How can a small protein grip a surface where oily and aromatic side chains lie among charged ones? Burying the former sheds water, but any polar group buried with them needs a new partner. This problem faces a 67-residue minibinder against the pyridoxamine 5'-phosphate oxidase N-terminal domain-containing protein of Actinoplanes ferrugineus. All structures and binding effects here are computed, not measured.

Target: MGRAGICRDMSDLAEEKFVSLTTYRRTGVPVAVPVWIARDGDEWVVTTPADTGKVRRLRHDPRVEMRPSSRFGRVEPDAEVVGGTARVIEDPATCRRMADPIRRKYGVQYRVMLFLEKLFSRKSRDRVILRITPGAAG

Starting binder: QKKRLSEKEPEDVFREKLKDMEEALSKGRDEEAKERFDEALKFFTKRGYSPEEIESLLFQFFGQSFN

Computed backbone of the complex, before any changes:
Amino acid sequence: MGRAGICRDMSDLAEEKFVSLTTYRRTGVPVAVPVWIARDGDEWVVTTPADTGKVRRLRHDPRVEMRPSSRFGRVEPDAEVVGGTARVIEDPATCRRMADPIRRKYGVQYRVMLFLEKLFSRKSRDRVILRITPGAAG
Amino acid sequence: QKKRLSEKEPEDVFREKLKDMEEALSKGRDEEAKERFDEALKFFTKRGYSPEEIESLLFQFFGQSFN
Repeated sequence: MGRAGICRDMSDLAEEKFVSLTTYRRTGVPVAVPVWIARDGDEWVVTTPADTGKVRRLRHDPRVEMRPSSRFGRVEPDAEVVGGTARVIEDPATCRRMADPIRRKYGVQYRVMLFLEKLFSRKSRDRVILRITPGAAG
Repeated sequence: QKKRLSEKEPEDVFREKLKDMEEALSKGRDEEAKERFDEALKFFTKRGYSPEEIESLLFQFFGQSFN
């Protein structure tokens, strides 16, 4: 069963270099930021520092919406919206394993990102994985 | 009037100055990578960018995961 058109929407999002990830404040106000994304089986993984707003928001409301994005967060007006539910994975060993698809997709840019993070941060920042299950159920 | 160049030009300059840093990192030469990065920082500092503005530009270049 190799119908390329059927996988386009899910596969297209995972093929984007940047995705606009929308999370929600308790008030319902959406906050969208560009992130890296990789496919891992039937789910997606996103790496992010633990002490960011998107992580705090996901602890209260696990809903996410995703759109293809430029590195600066621009989204085409007609961009397809892909919905999902995110779990925050905090265990360091599990996060390291779940980052493998991200390391493969972004290559040396992943190493550059971690290197720059250490240079600009006064301390090493803990990173978590957002594991995103697609679908309207959540 | 802003001291910064257009957003397109800083993005291009980022890529050019960071290429040597990326090459050093790919070889595991972190000290050389830091020196190449410091050279890029000089370029932006001379043009009036603060360290915080430079960090923001680098983050935009690599996406939100940095922040």

Each candidate mutates the parent, the best binder so far. The first parent has no reliable bound pose.

Do Glu22Tyr, Leu25Gln, Pro51Gly and Gln64Pro send binding up, down or nowhere?

Prediction: Down. These mutations in helix 1, helix 3 and the tail leave the pose uncertain, so contacts cannot explain the drop.

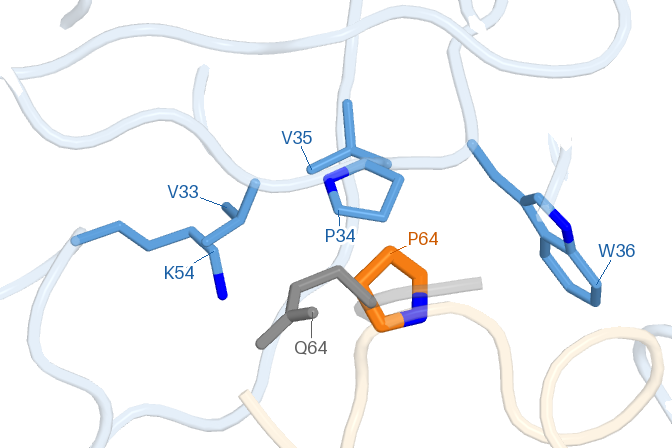
Gln64Pro near target Pro34, Trp36 and Lys54, with the old side chain gray, the new one orange and target residues blue. Each close-up shows one of several predicted models, with close polar atoms joined by dashes; only those that persist from model to model count as bonds in the text.

Where does Lys34Leu with Phe61Met stand against the parent?

Prediction: Behind. Helix 2 loses a charge and helix 3 a ring, but there is still no dependable pose to interpret.

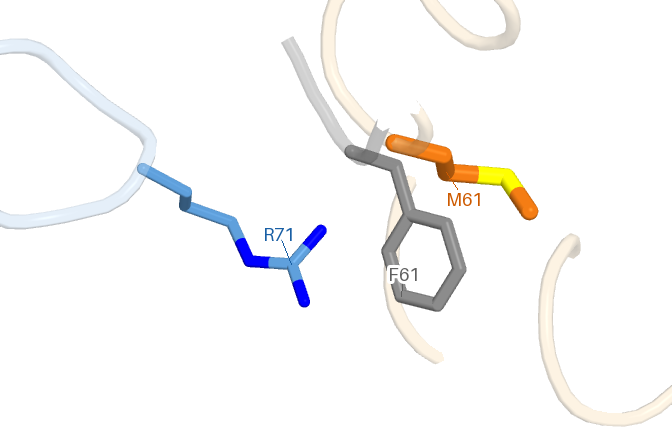
Phe61Met near target Arg71.

Are Phe14Tyr and Glu55Gln good or bad news for binding?

Prediction: Very good news, and this becomes the parent. A pose emerges with Gln55 of helix 3 against target Phe120, while Tyr14 of helix 1 makes no lasting contact. A neutral amide may suit that ring better than a carboxylate, though neither mutation is tested alone.

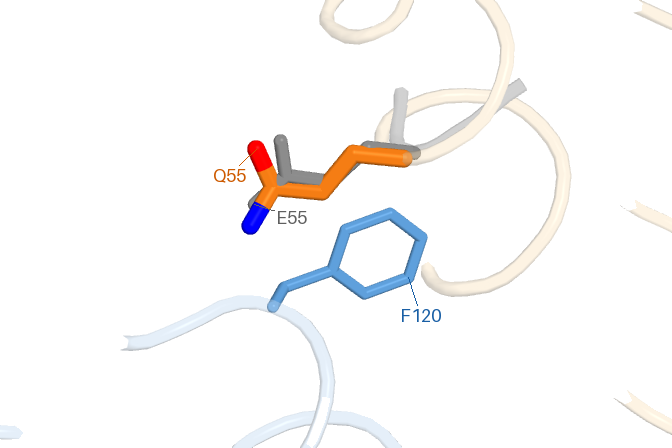
Glu55Gln beside target Phe120.

What is the effect of Glu11Arg, Leu25Ile, Leu58Ser and Phe66Ala?

Prediction: Strongly favourable, and all are carried forward. In helix 1, Arg11 newly reaches target Phe72, and Ile25 adds target Arg111 to its Val112 and Phe115 contacts. Ser58 keeps target Phe120 but loses Leu116.

In the tail, position 66 trades packing on target Arg125 for a backbone hydrogen bond with Gly53, and Gln64 now bonds to target Arg127 and the Thr47 backbone. Binder Phe61 gains Arg71, while Phe62 loses a bond to Trp36. Shedding a ring may let the tail settle, but the credit is shared.

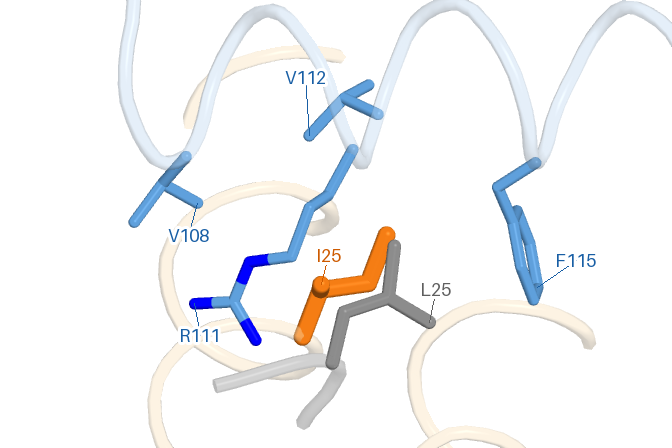
Leu25Ile among target Val108, Arg111, Val112 and Phe115.

Are Ser26Leu, Asp30Ile, Phe37Lys and Gly63Trp likely to strengthen or weaken binding?

Prediction: They weaken it greatly, and the pose dissolves. In the parent, Ser26 touches target Val108, Asp30 touches Phe115, and Phe37 of helix 2 covers Leu116, Leu119 and Phe120. Charge on that oily patch is a plausible cost, as is bulk where Gly63 grazes target Phe18 and Pro34 through Trp36.

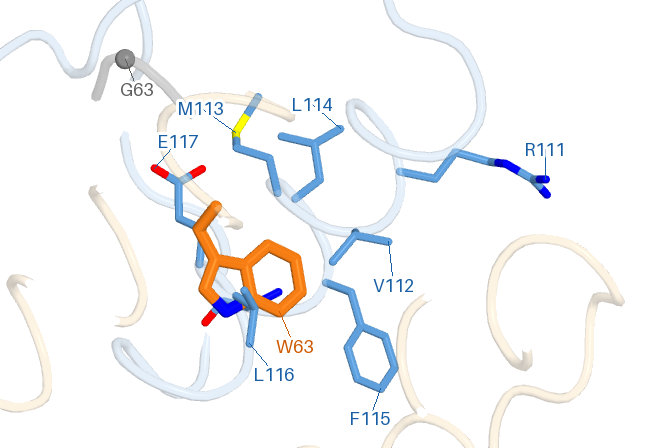
Gly63Trp, laid onto the parent's pose, with target Arg111 through Glu117.

Up, down or flat for Met21Leu with Phe61Tyr?

Prediction: Down. Leu21 adds target Phe115 to its Leu116 contact, while Tyr61 keeps target Arg71 but leaves Phe72. Binder Ile25 and Asp30 also lose packing, and Phe62 regains its Trp36 bond, so the cause is unclear.

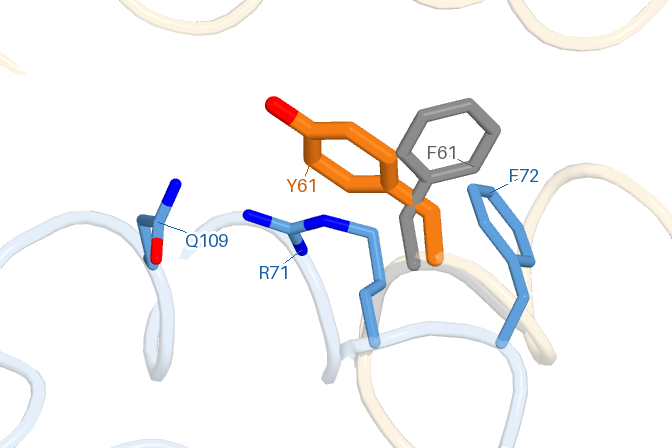
Phe61Tyr near target Arg71, Phe72 and Gln109.

How does Gln64Ser with Ser65Tyr compare with the parent?

Prediction: Far behind. Gln64 packs on target Met113 and bonds to Thr47 and Arg127, whereas the shorter serine only brushes Pro34. Tyr65 rests on target Trp36, giving up a backbone bond to Lys54. Binder Ala66 loses its Gly53 bond too, and Phe61 and Phe62 lose packing, suggesting a dislodged tail.

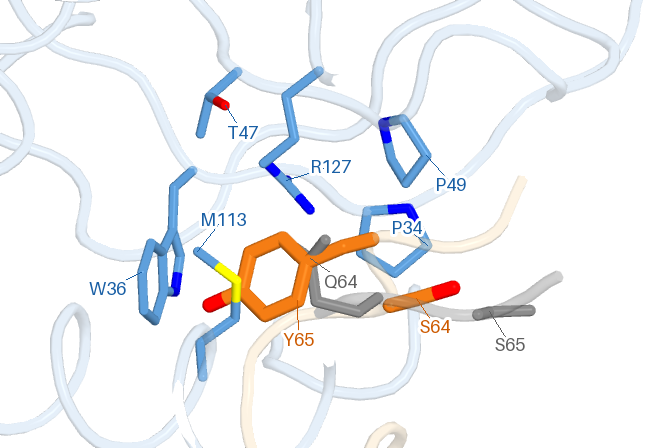
Gln64Ser and Ser65Tyr near target Trp36, Thr47 and Arg127, with the parent laid onto the new pose.

What news do Ile25Leu, Gln60Ala, Phe61Tyr and Ala66Ser bring for binding?

Prediction: Bad news. Leu25 swaps packing on target Arg111 for a bond from its own backbone, and Tyr61 again leaves target Phe72. Ala60 and Ser66 keep their respective partners, Phe72 and Gly53. Thinner packing may be responsible.

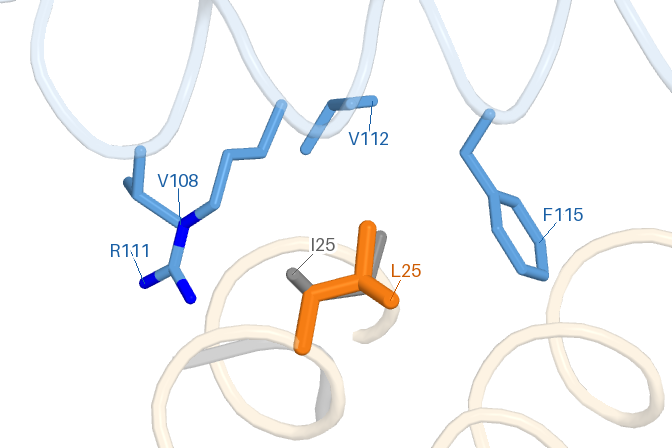
Ile25Leu among target Val108, Arg111, Val112 and Phe115.

How do Glu22Tyr, Pro51Arg, Phe59Asn and Gly63Trp affect binding?

Prediction: Very unfavourably. Tyr22 adds target Gln109, Arg51 bonds to the Leu119 backbone, and Trp63 presses on Phe18, Pro34 and Arg71. However, Asn59 abandons target Met113, Leu116, Glu117 and Phe120, and binder Ile25, Ser58 and Gln60 lose contacts. Tryptophan may wedge the partners apart, since both candidates carrying it fall sharply.

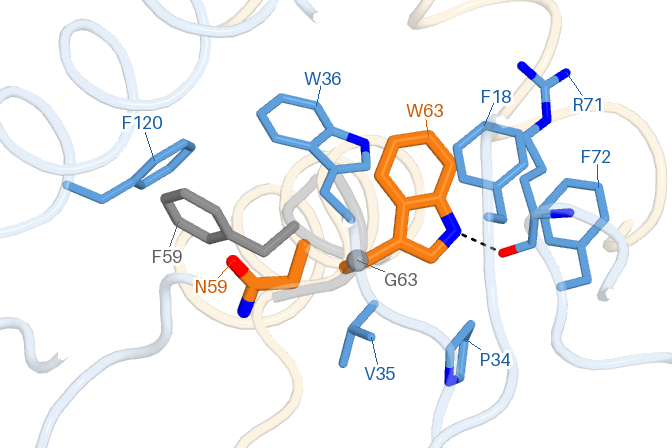
Gly63Trp and Phe59Asn with target Phe18, Pro34, Arg71 and Phe120.

Should Tyr14Met and Ala40Met strengthen or weaken binding?

Prediction: They strengthen it, giving a new parent. Met14 gives up a faint touch on target Leu116, and Met40 just reaches Phe120. Binder Leu41 now packs on that ring, while Ser58 leaves it and Asp30 leaves Phe115. Oilier cover for Phe120 may help, though these small shifts explain little.

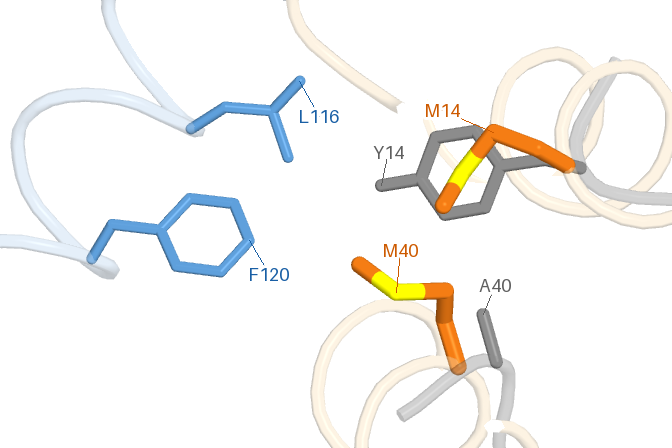
Tyr14Met and Ala40Met with target Leu116 and Phe120.

Does binding go up, down or nowhere with Ile25Gln, Gln55Ile, Phe62Gln and Asn67Ser?

Prediction: Far down, with no trustworthy pose. The parent's Phe62 nestles among target Trp36, Gln109, Val112, Met113 and Leu116, and its Ile25 covers Val112 and Phe115. Glutamine probably suits these greasy sites poorly. Yet Gln55 on target Phe120 and Asn67 beside Gly53, Lys54 and Arg57 change too, so blame cannot be assigned.

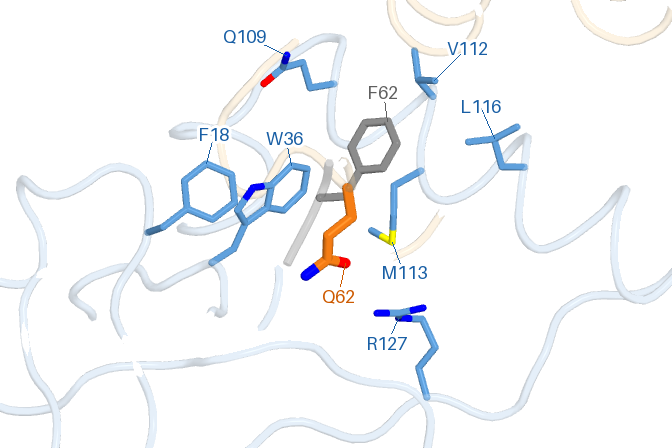
Phe62Gln, laid onto the parent's pose, near target Trp36, Val112, Met113 and Leu116.

Where does Met21Leu with Ile54Leu stand?

Prediction: About level, so the parent stays. Leu21 extends from target Leu116 to Val112 and Phe115, and Leu54 holds Phe120 as isoleucine does. Met40 replaces Leu41 on that ring, while binder Ile25 loses its Arg111 bond and Phe59 loses Met113. These hydrophobic swaps seem to rearrange packing without net benefit.

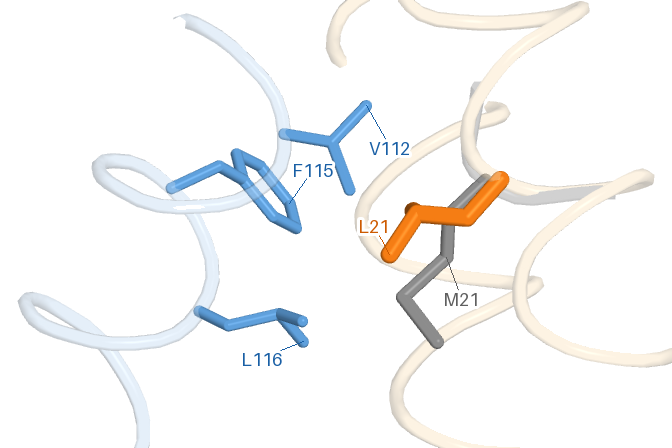
Met21Leu beside target Val112, Phe115 and Leu116.

Are Phe37Tyr and Phe61Tyr good or bad news?

Prediction: Bad news for binding. Both rings keep their target partners, including Phe72 for Tyr61, so contacts do not explain the decline. Stripping water from an added hydroxyl is one possible cost.

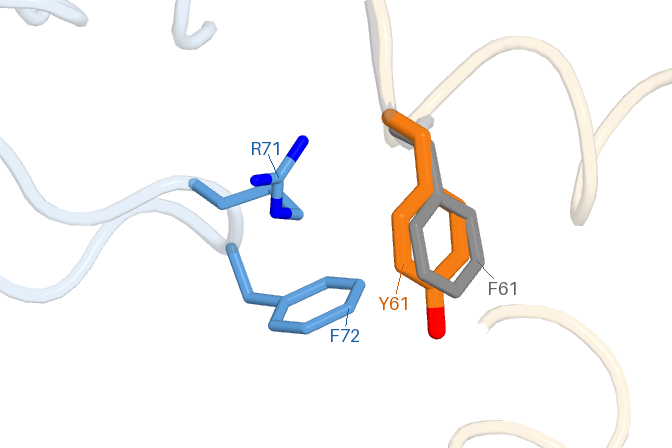
Phe61Tyr beside target Arg71 and Phe72.

What is the effect of Met40Arg, Leu41Phe, Phe59Tyr and Gln60Leu?

Prediction: Unfavourable. Arg40 loses its light touch on target Phe120, while Phe41 stays on that ring and Leu60 on Phe72. Tyr59 merely skims target Leu116, Glu117 and Arg125, where phenylalanine packs firmly from Met113 to Phe120. Binder Met21, Asp30 and Ser58 gain contacts, and no single cause stands out.

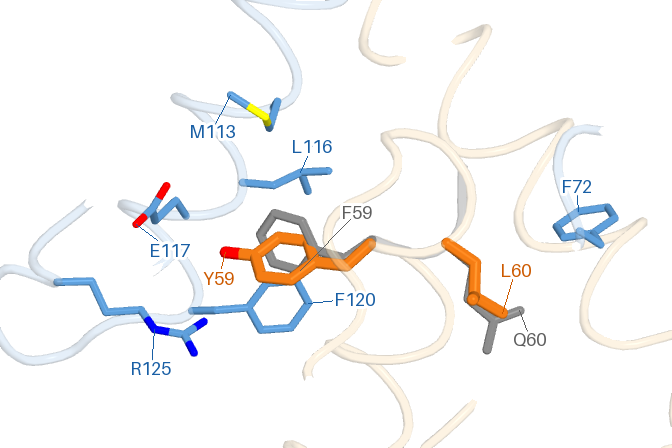
Phe59Tyr and Gln60Leu with target Phe72, Leu116, Glu117, Phe120 and Arg125.

Are Gln60Ala and Phe61Tyr likely to strengthen or weaken binding?

Prediction: They weaken it. Ala60 still meets target Phe72, Tyr61 slips off it, and binder Ile25 picks up Val108. Every Tyr61 candidate trails, whether or not it reaches Phe72, which suggests that the hydroxyl itself is unwelcome.

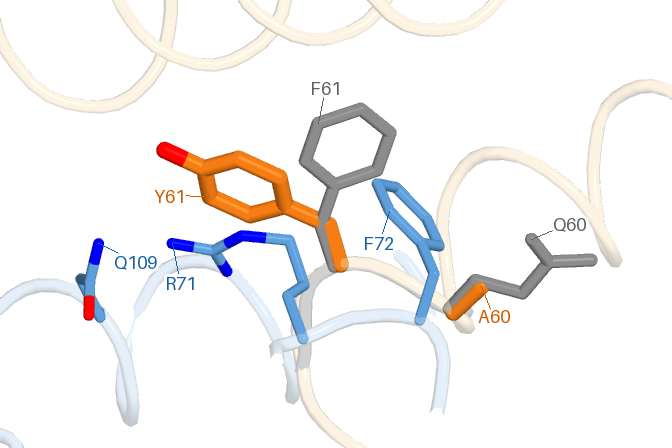
Phe61Tyr and Gln60Ala near target Arg71, Phe72 and Gln109.

Up, down or flat for Phe37Tyr with Phe59Asp?

Prediction: Roughly flat, and the parent stays. Tyr37 keeps target Leu116, Leu119 and Phe120, but Asp59 loses all of phenylalanine's packing. The contacts do not explain this tolerance, which cautions against blaming position 59 for earlier declines. It also casts further suspicion on Tyr61 in its pairing with Tyr37.

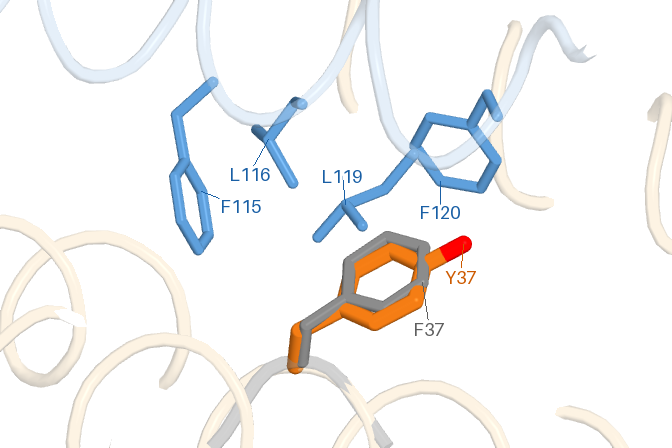
Phe37Tyr beside target Phe115, Leu116, Leu119 and Phe120.

How does Phe61Gln with Asn67Trp compare with the parent?

Prediction: Far behind. Gln61 keeps target Phe72 and its backbone bond to Arg71 but stops packing on that arginine. Trp67 retains a bond to target Arg57 yet loses Val33 and the backbone pairing with Gly53 and Lys54. Binder Ile25 also loses its Arg111 bond. A loosened tail may outweigh the contacts gained by Met21, Asp30 and Ser58.

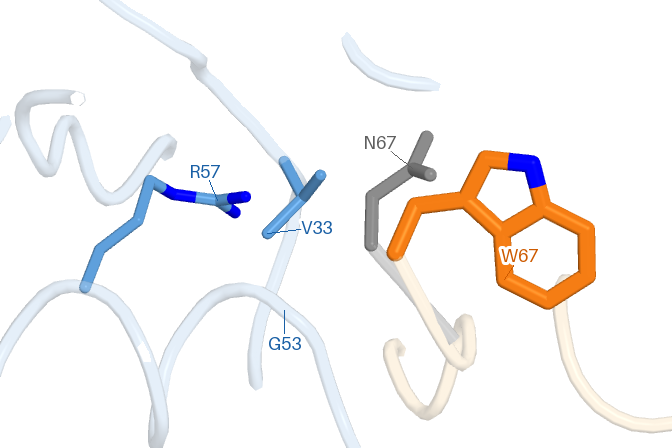
Asn67Trp near target Val33, Gly53 and Arg57.

The best design overall carries Glu11Arg, Phe14Met, Leu25Ile, Ala40Met, Glu55Gln, Leu58Ser and Phe66Ala. It has a confident modelled interface and is predicted to bind far better than the start.

Final binder: QKKRLSEKEPRDVMREKLKDMEEAISKGRDEEAKERFDEMLKFFTKRGYSPEEIQSLSFQFFGQSAN

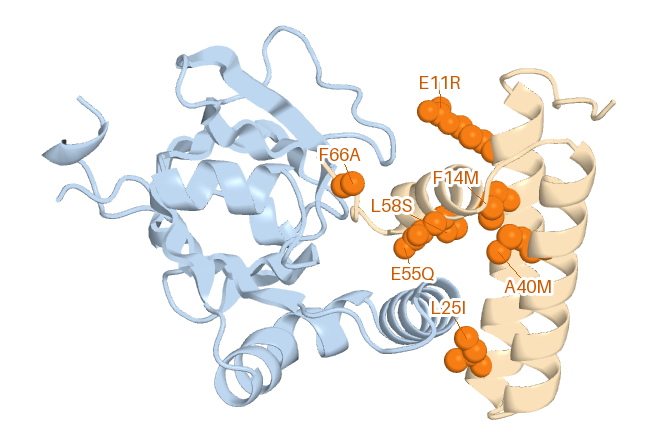
The final complex, with the target pale blue, the binder pale orange and side chains that differ from the start as orange spheres.

What does this target want? The predictions favor hydrophobic cover for its helix from Val108 to Phe120: binder Ile25 and Phe62, an aliphatic residue at 21, an aromatic ring at 37, and Leu41, Ile54 and neutral Gln55 around target Phe120. Binder Phe59 packs there too but appears replaceable. Beside target Arg71 and Phe72, they favor phenylalanine at 61, with Arg11 and Gln60 also against Phe72.

In the tail, they favor Gly63, a glutamine at 64 that reaches target Thr47 and Arg127, and compact residues at 65 through 67 whose backbone bonds to target Gly53, Lys54 and Arg57. Since mutations always come in groups, the warnings are inferences: avoid bulky rings in the tail, tyrosine at 61, lysine at 37, and glutamine at 25 or 62.